# Reading a Nanobody's Interface on the RapGH Repressor

One aspartate gives this binding site its character. It sits near the start of the target's chain, on a helix, and offers a negative charge that a binder can grip. The target is the RapGH repressor from Brevibacillus laterosporus, and the sequence here may be one domain of it.

Target sequence: MNNLLGDTLQKLRKEKKLSLRAVGEITGLSYGYVRDIEIGINRKTDSPMIPTPDTLRKFAQAYDYPYQDLMRIAGHLEDASGHLILDDPNISDENKELFRKILDLPPDQYDLVKNIINNFKNEIK

The binder is a nanobody, a single antibody domain that makes contact mainly through three loops, CDR1, CDR2 and CDR3.

Starting binder sequence: QVQLQESGGGLVQPGGSLRLSCAASGTNLRHYRNGWYRQAPGKERELVASIGHFGLTYYAESVEGRFTISRDNVKNTLYLQMNSLKPEDTAMYYCRDFRHGSWGQGTQVTVSS

Residues are numbered straight along each chain, not by an antibody scheme. The aspartate is target D7. In the starting design, binder R33 forms a salt bridge with it and hydrogen-bonds to target Q10. Binder F54 rests against target L4, D7 and K11, binder Y58 lies on target R35 and I39, and binder R96 pairs with target D46.

Every structure here is computed, and every statement about binding is a prediction drawn from a modeled interface, not a measurement. Each design below changes the reference, meaning the best design so far, which at first is the starting binder.

## CDR2 beside target R35

The substitution set H to L at position 31, H to F at position 53 and Y to D at position 58 is predicted to outperform the reference by a wide margin. It becomes the new reference. In CDR2, binder D58 still lies against target R35 and I39, as Y58 did, but adds a salt bridge with R35. Binder F53 keeps the contacts H53 had with target D7, while L31 in CDR1 touches nothing steadily. The binder also shifts, and its E61 pairs with target R21. A negative charge facing R35 probably helps, though the three changes are not separated.

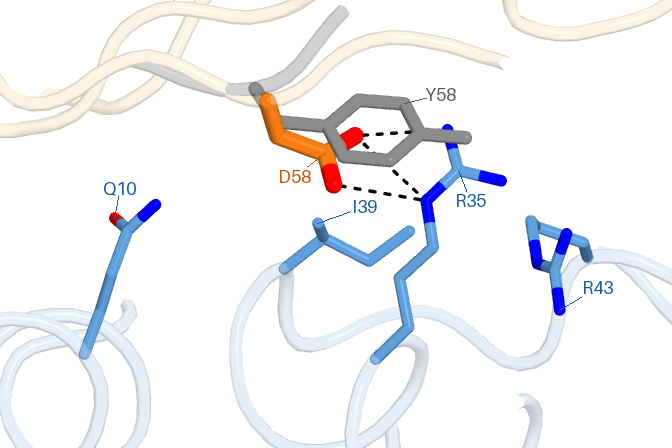
Y to D at position 58, with the old side chain gray, the new one orange and target residues Q10, R35, I39 and R43 blue. These views use one predicted model apiece and draw its polar contacts as dashes; a bond that most other predictions lack is treated as absent in the text.

On this prediction, Y to N at position 32, D to N at position 58 and R to G at position 96 would make binding much weaker. The reference stays. Before the change, binder Y32 (CDR1) rests on target N2, D58 pairs with target R35, and R96 (CDR3) pairs with target D46. The model cannot place the variant reliably, so its new contacts are unknown. Two of the three substitutions remove a charge that had an opposite partner, which likely contributes.

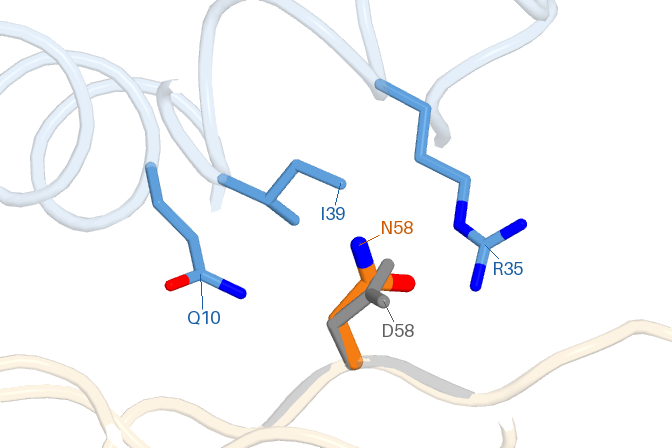
D to N at position 58, laid onto the earlier design's pose, near target Q10, R35 and I39.

## CDR3 at the target's first residues

For R to N at position 99, the predicted result against the reference is better, a plain gain. This design becomes the reference. Binder R99, in CDR3, only rests against target M1. Binder N99 keeps that contact, and its side chain also hydrogen-bonds to the backbone of target M1 and N2. The binder shifts a little, and its L56 regains contact with target K14. With only one substitution made, the gain belongs to it; the small polar amide seems to suit this exposed stretch of backbone.

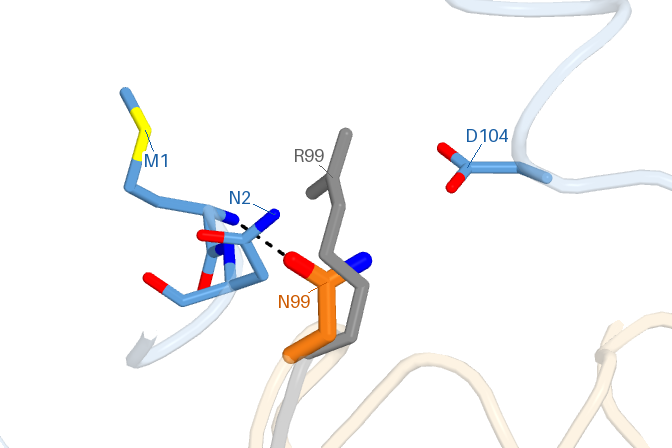
R to N at position 99, with target M1, N2 and D104.

## The central face around D7 and I39

Bottom line on R to W at position 33, L to D at position 56 and D to W at position 58: much poorer predicted binding. The reference is unchanged. Binder R33 had been holding target D7 by charge, hydrogen-bonding to target Q10 and lying on target I39. Binder L56 covers target Q10, K11 and K14, and D58 pairs with target R35. No dependable placement emerges for the variant. Tryptophan has no charge to offer either D7 or R35, a plausible part of the loss, but the set cannot be divided.

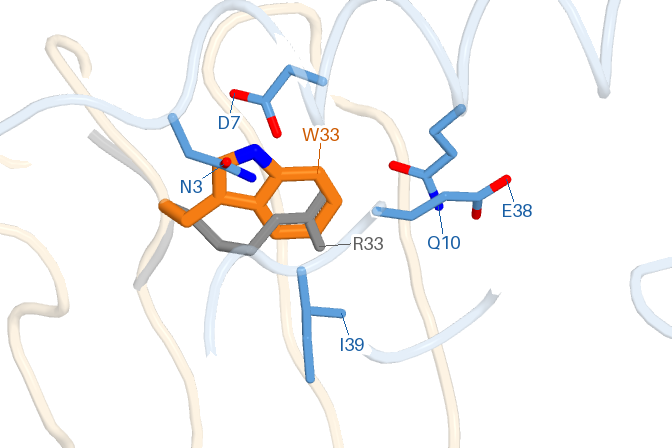
R to W at position 33, laid onto the earlier design's pose, near target N3, D7, Q10, E38 and I39.

Following S to I at position 50, G to L at position 52 and F to M at position 98, this binder is predicted to bind the target far less tightly. It is not carried forward. Binder S50 and G52, both in CDR2, have only slight contact with target I39 and D7 respectively, while binder F98 in CDR3 lies against target I41. The model finds no settled pose afterward. Added bulk at two small CDR2 residues may crowd the surface, but which change matters most remains open.

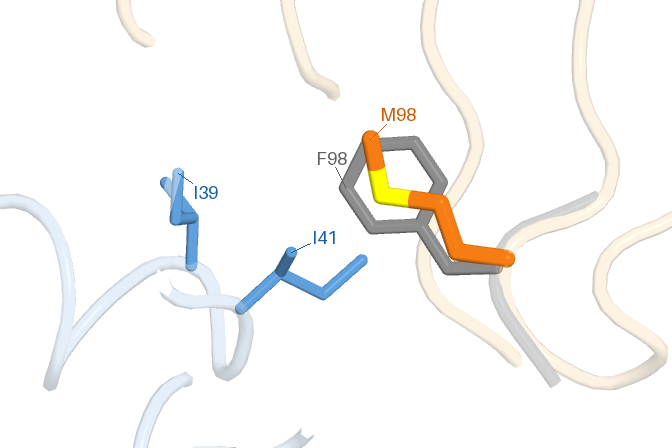
F to M at position 98, laid onto the earlier design's pose, near target I39 and I41.

With G to R at position 26, T to S at position 27 and D to T at position 58, the binder is expected to bind much less tightly. The reference remains as it was. Binder G26 and T27, in CDR1, have no steady contact with the target, so the known contacts say little about them. Binder D58 does have a role, its salt bridge with target R35, and threonine carries no charge to replace it. That is the likeliest contributor, although the variant's own pose is unreliable.

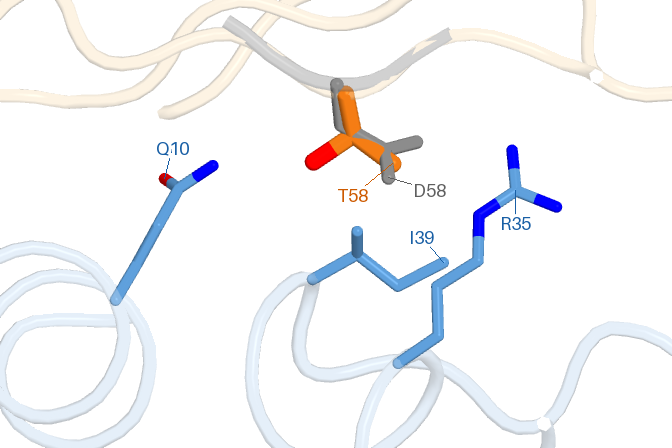
D to T at position 58, laid onto the earlier design's pose, near target Q10, R35 and I39.

The single substitution R to K at position 33 is predicted to underperform the reference by a wide margin, so it is dropped. This is an instructive test, because lysine keeps the positive charge. Binder R33 does more than supply charge: it pairs with target D7, hydrogen-bonds to target Q10 and rests on target I39. The variant has no trustworthy pose to compare. The inference is that charge alone is not enough here, and that arginine's larger, multiply hydrogen-bonding head group matters.

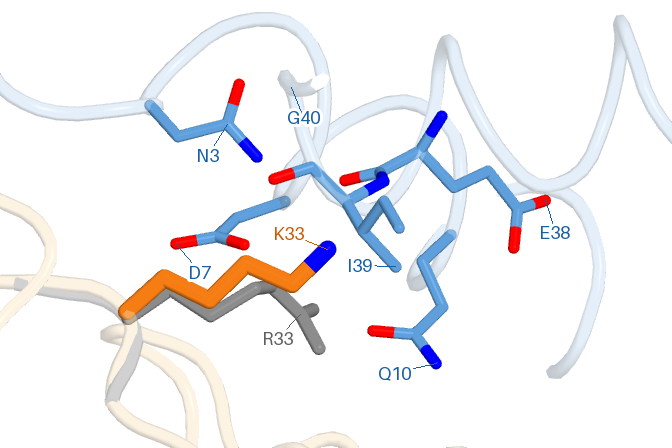
R to K at position 33, laid onto the earlier design's pose, near target N3, D7, Q10, E38, I39 and G40.

## The outer edge of CDR1

On this prediction, N to I at position 28 would make binding no different. The reference is kept. Binder N28 only grazes target D104, L105 and P107, and I28 has no steady contact at all, even though the binder's pose shifts. A side chain that contributes little can probably be exchanged at little cost, which fits this result.

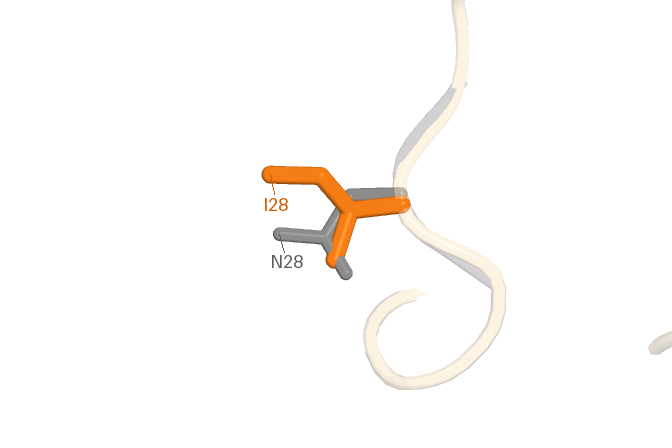
N to I at position 28, where no target residue is close enough to be drawn.

For R to S at position 30, the predicted result is equivalent to the reference, which again stays in place. Binder R30 has faint contact with target P107 and Y110, and S30 has none that lasts. Elsewhere, binder L47, a framework residue, and binder F98 both come to rest on target I39. Little was lost at position 30 itself, which may be why the prediction hardly moves.

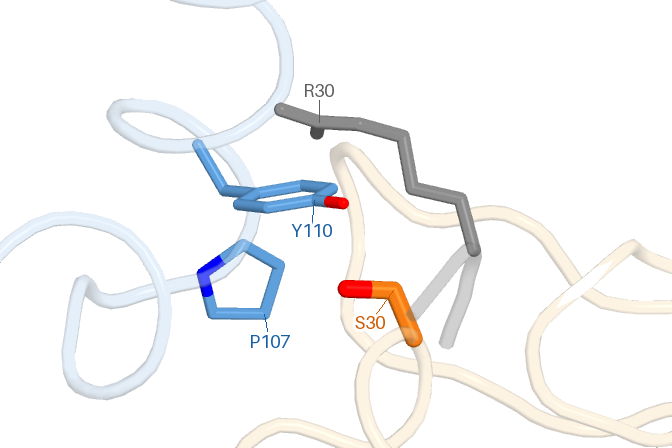
R to S at position 30, near target P107 and Y110.

## CDR2 over D7 and the neighboring loops

Bottom line on G to Y at position 26, G to I at position 52 and F to L at position 53: much poorer predicted binding. The reference does not change. Binder G26 touches nothing steadily, and G52 lies only lightly near target D7. Binder F53 rests on D7 and hydrogen-bonds to it through its own backbone. The variant cannot be placed with confidence. Extra bulk at the two glycines is a possible cause, but the contacts do not settle which substitution does the damage.

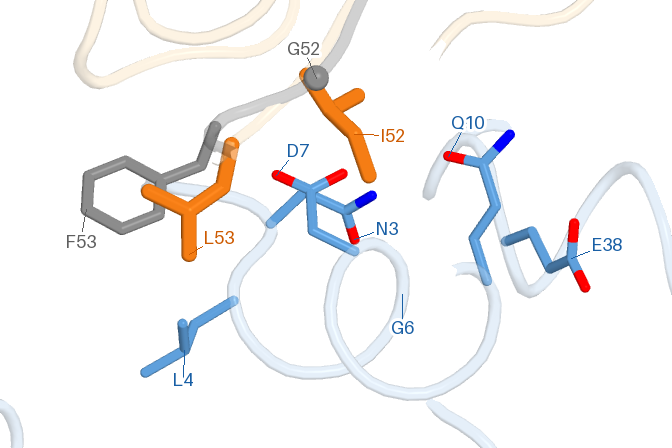
F to L at position 53 and G to I at position 52, laid onto the earlier design's pose, near target N3, L4, G6, D7, Q10 and E38.

Following H to R at position 100, this binder is predicted to bind the target as tightly as the reference, and the reference is retained. Binder H100, in CDR3, has no steady contact, and R100 gains only a faint one with target M1. Around it, binder N28 picks up a hydrogen bond to target D93 and L47 settles on target I39, while binder N99 loses its packing against M1 and its hydrogen bond to the backbone of target N2. These gains and losses may roughly cancel.

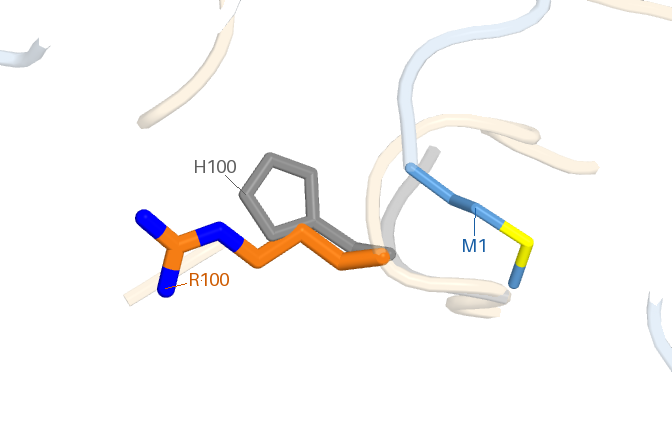
H to R at position 100, near target M1.

With G to L at position 26, N to Y at position 28 and D to Y at position 58, the binder is expected to bind much less tightly. It is set aside. Binder G26 has no steady contact and N28 only a light one with target D104, L105 and P107. Tyrosine at position 58 is what the starting binder had, and it gives up the charge that pairs with target R35. That loss probably counts, but the pose is unreliable and the three changes come together.

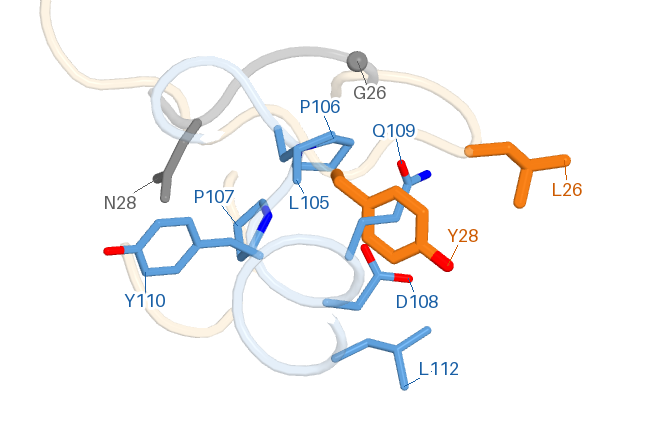
N to Y at position 28 and G to L at position 26, laid onto the earlier design's pose, near target L105, P106, P107, D108, Q109, Y110 and L112.

## CDR1 and CDR2 toward L4 and R100

The set R to S at position 30, F to M at position 53 and L to F at position 56 is predicted to outperform the reference, a plain gain, and takes its place. Binder M53 keeps its hold on target D7 and now also lies against target L4, L86 and R100, with backbone hydrogen bonds to D7 and R100. Binder S30 hydrogen-bonds to target E97 and, through its backbone, to R100. Binder F56 covers target Q10, K11 and K14, as L56 did. R30S alone had made no difference earlier, so the gain likely depends on the other changes or the combination. Methionine's long nonpolar side chain plausibly suits the wider contact at position 53.

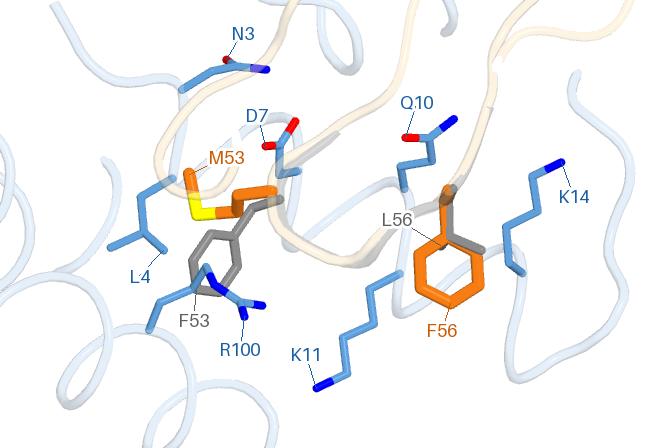
F to M at position 53 and L to F at position 56, with target N3, L4, D7, Q10, K11, K14 and R100.

## All three loops across the site

On this prediction, L to I at position 31, M to H at position 53 and N to I at position 99 would make binding weaker, by a plain margin. The reference holds. Binder L31 had rested on target K96 and E97, whereas I31 only grazes L4. Binder H53 loses target L86 and R100. Binder I99 trades side-chain hydrogen bonds to the backbone of target M1 and N2 for packing and one backbone-to-backbone bond with M1. Binder S30 also loses its bond to target E97. The reduced contact fits the result, without singling out one substitution.

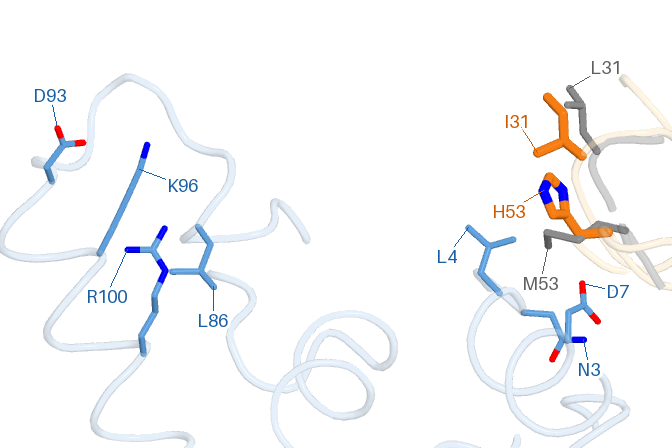
M to H at position 53 and L to I at position 31, near target N3, L4, D7, L86, D93, K96 and R100.

For S to Y at position 30, F to H at position 54 and N to W at position 99, the predicted result against the reference is much worse. Nothing is carried forward. Binder Y30 loses both hydrogen bonds that S30 made, to target E97 and R100. Binder H54 gains a hydrogen bond to target D104 but leaves target L4 and L103, and W99 gives up the side-chain bonds of N99. Histidine is more polar than phenylalanine, so it probably suits the nonpolar patch less well.

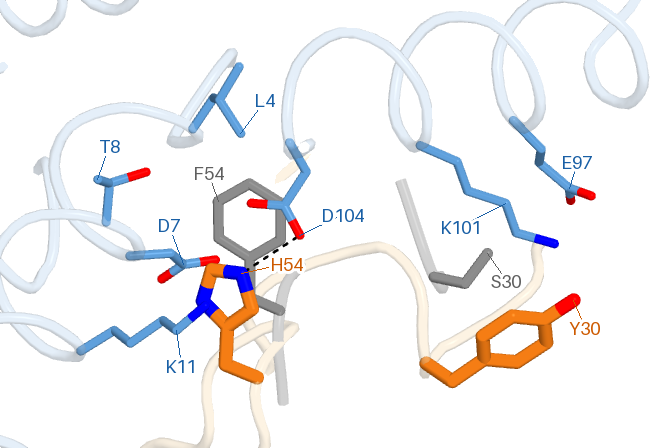
F to H at position 54 and S to Y at position 30, near target L4, D7, T8, K11, E97, K101 and D104.

Bottom line on N to R at position 28, R to Y at position 33 and F to T at position 54: much poorer predicted binding. The reference stands. Binder N28 had only light contact with target D93, but R33 holds target D7 and Q10, and F54 spreads over target L4, D7, K11, L103 and D104. The model gives no reliable pose for the variant. Tyrosine cannot supply the positive charge that faces D7, which likely matters, though the threonine may cost contact too.

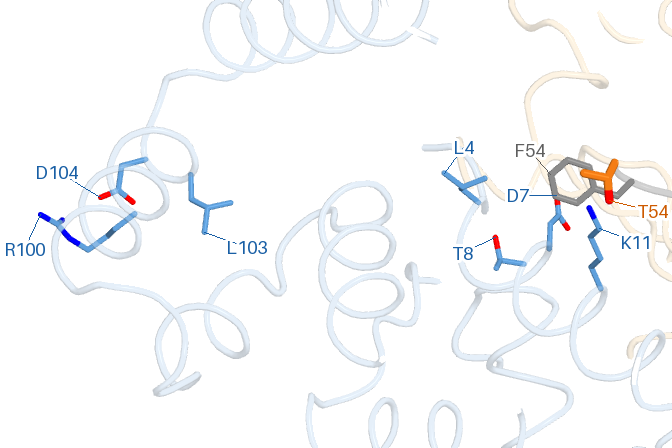
F to T at position 54, near target L4, D7, T8, K11, R100, L103 and D104.

Following N to I at position 28, M to I at position 53 and N to E at position 99, this binder is predicted to bind the target less tightly, a plain loss. The reference is unchanged. Binder I53 keeps target D7 but loses L4, L86 and R100. Binder E99 still hydrogen-bonds to the backbone of target M1 and N2, so its contacts do not explain the drop. N28I made no difference alone in an earlier reference. The shorter reach of isoleucine at position 53 is a reasonable suspect.

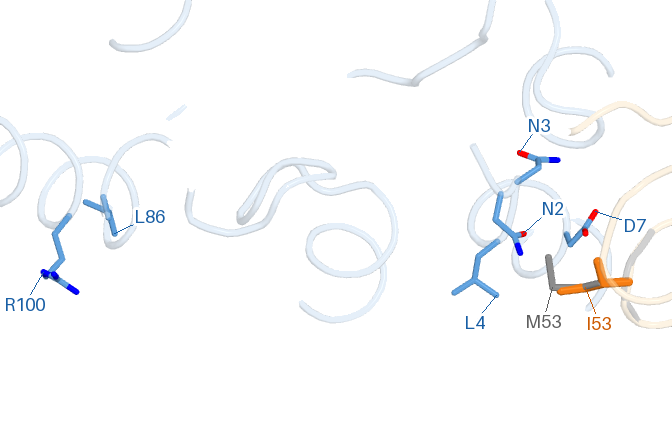
M to I at position 53, near target N2, N3, L4, D7, L86 and R100.

With L to P at position 31, G to Y at position 52 and R to Y at position 96, the binder is expected to bind much less tightly, and the reference is kept. Binder L31 rests on target K96 and E97, G52 lies lightly near target D7, and R96 pairs with target D46. The variant has no dependable pose. Losing the charge that faces D46 probably contributes, but proline and the bulky tyrosine at position 52 could as well.

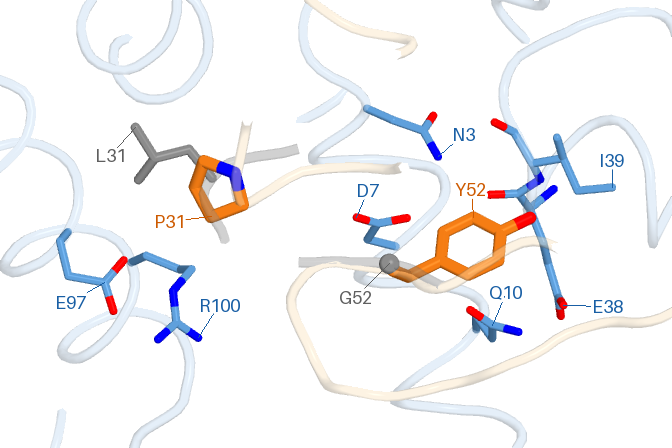
L to P at position 31 and G to Y at position 52, laid onto the earlier design's pose, near target N3, D7, Q10, E38, I39, E97 and R100.

## The best design overall

The best predicted design is the one that introduced S30, M53 and F56, on top of L31, D58 and N99 from earlier references. It is predicted to bind far more tightly than the starting binder.

Final binder sequence: QVQLQESGGGLVQPGGSLRLSCAASGTNLSLYRNGWYRQAPGKERELVASIGMFGFTDYAESVEGRFTISRDNVKNTLYLQMNSLKPEDTAMYYCRDFNHGSWGQGTQVTVSS

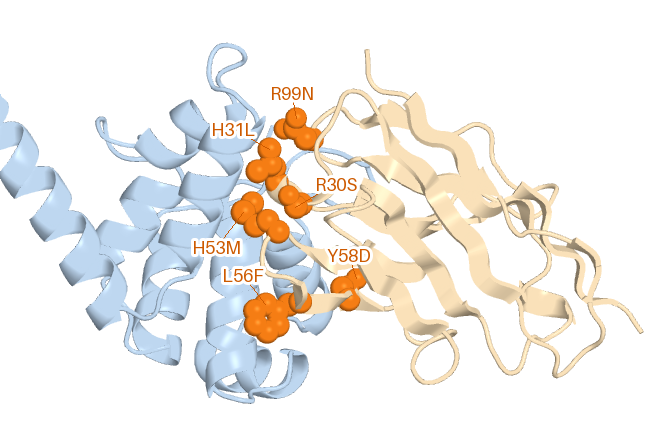
The whole final complex, with the target pale blue, the binder pale orange and the side chains that differ from the start shown as orange spheres.

## What this target wants from a binder

The predictions favor matched charges at three places. Binder position 33 wants arginine for target D7 and Q10, and this is the firmest lesson, since even lysine alone fails there. Position 58 favors aspartate facing target R35, and position 96 favors arginine facing target D46; at both, the alternatives were tried only alongside other changes.

Between these charges, the predictions favor nonpolar side chains: phenylalanine at 54 and 56, methionine at 53 and leucine at 31. Support for each is shared with other substitutions. Position 99 favors asparagine, which beats arginine in a direct comparison; isoleucine, tryptophan and glutamate appear only in weaker sets.

Positions 28, 30 and 100 tolerate at least one exchange each, though larger residues at 28 and 30 appear in losing sets. The changes to avoid are those that strip a paired charge. Replacing the glycines at 26 and 52 also looks risky: every set that did so is predicted to be much weaker, but none tested a glycine alone.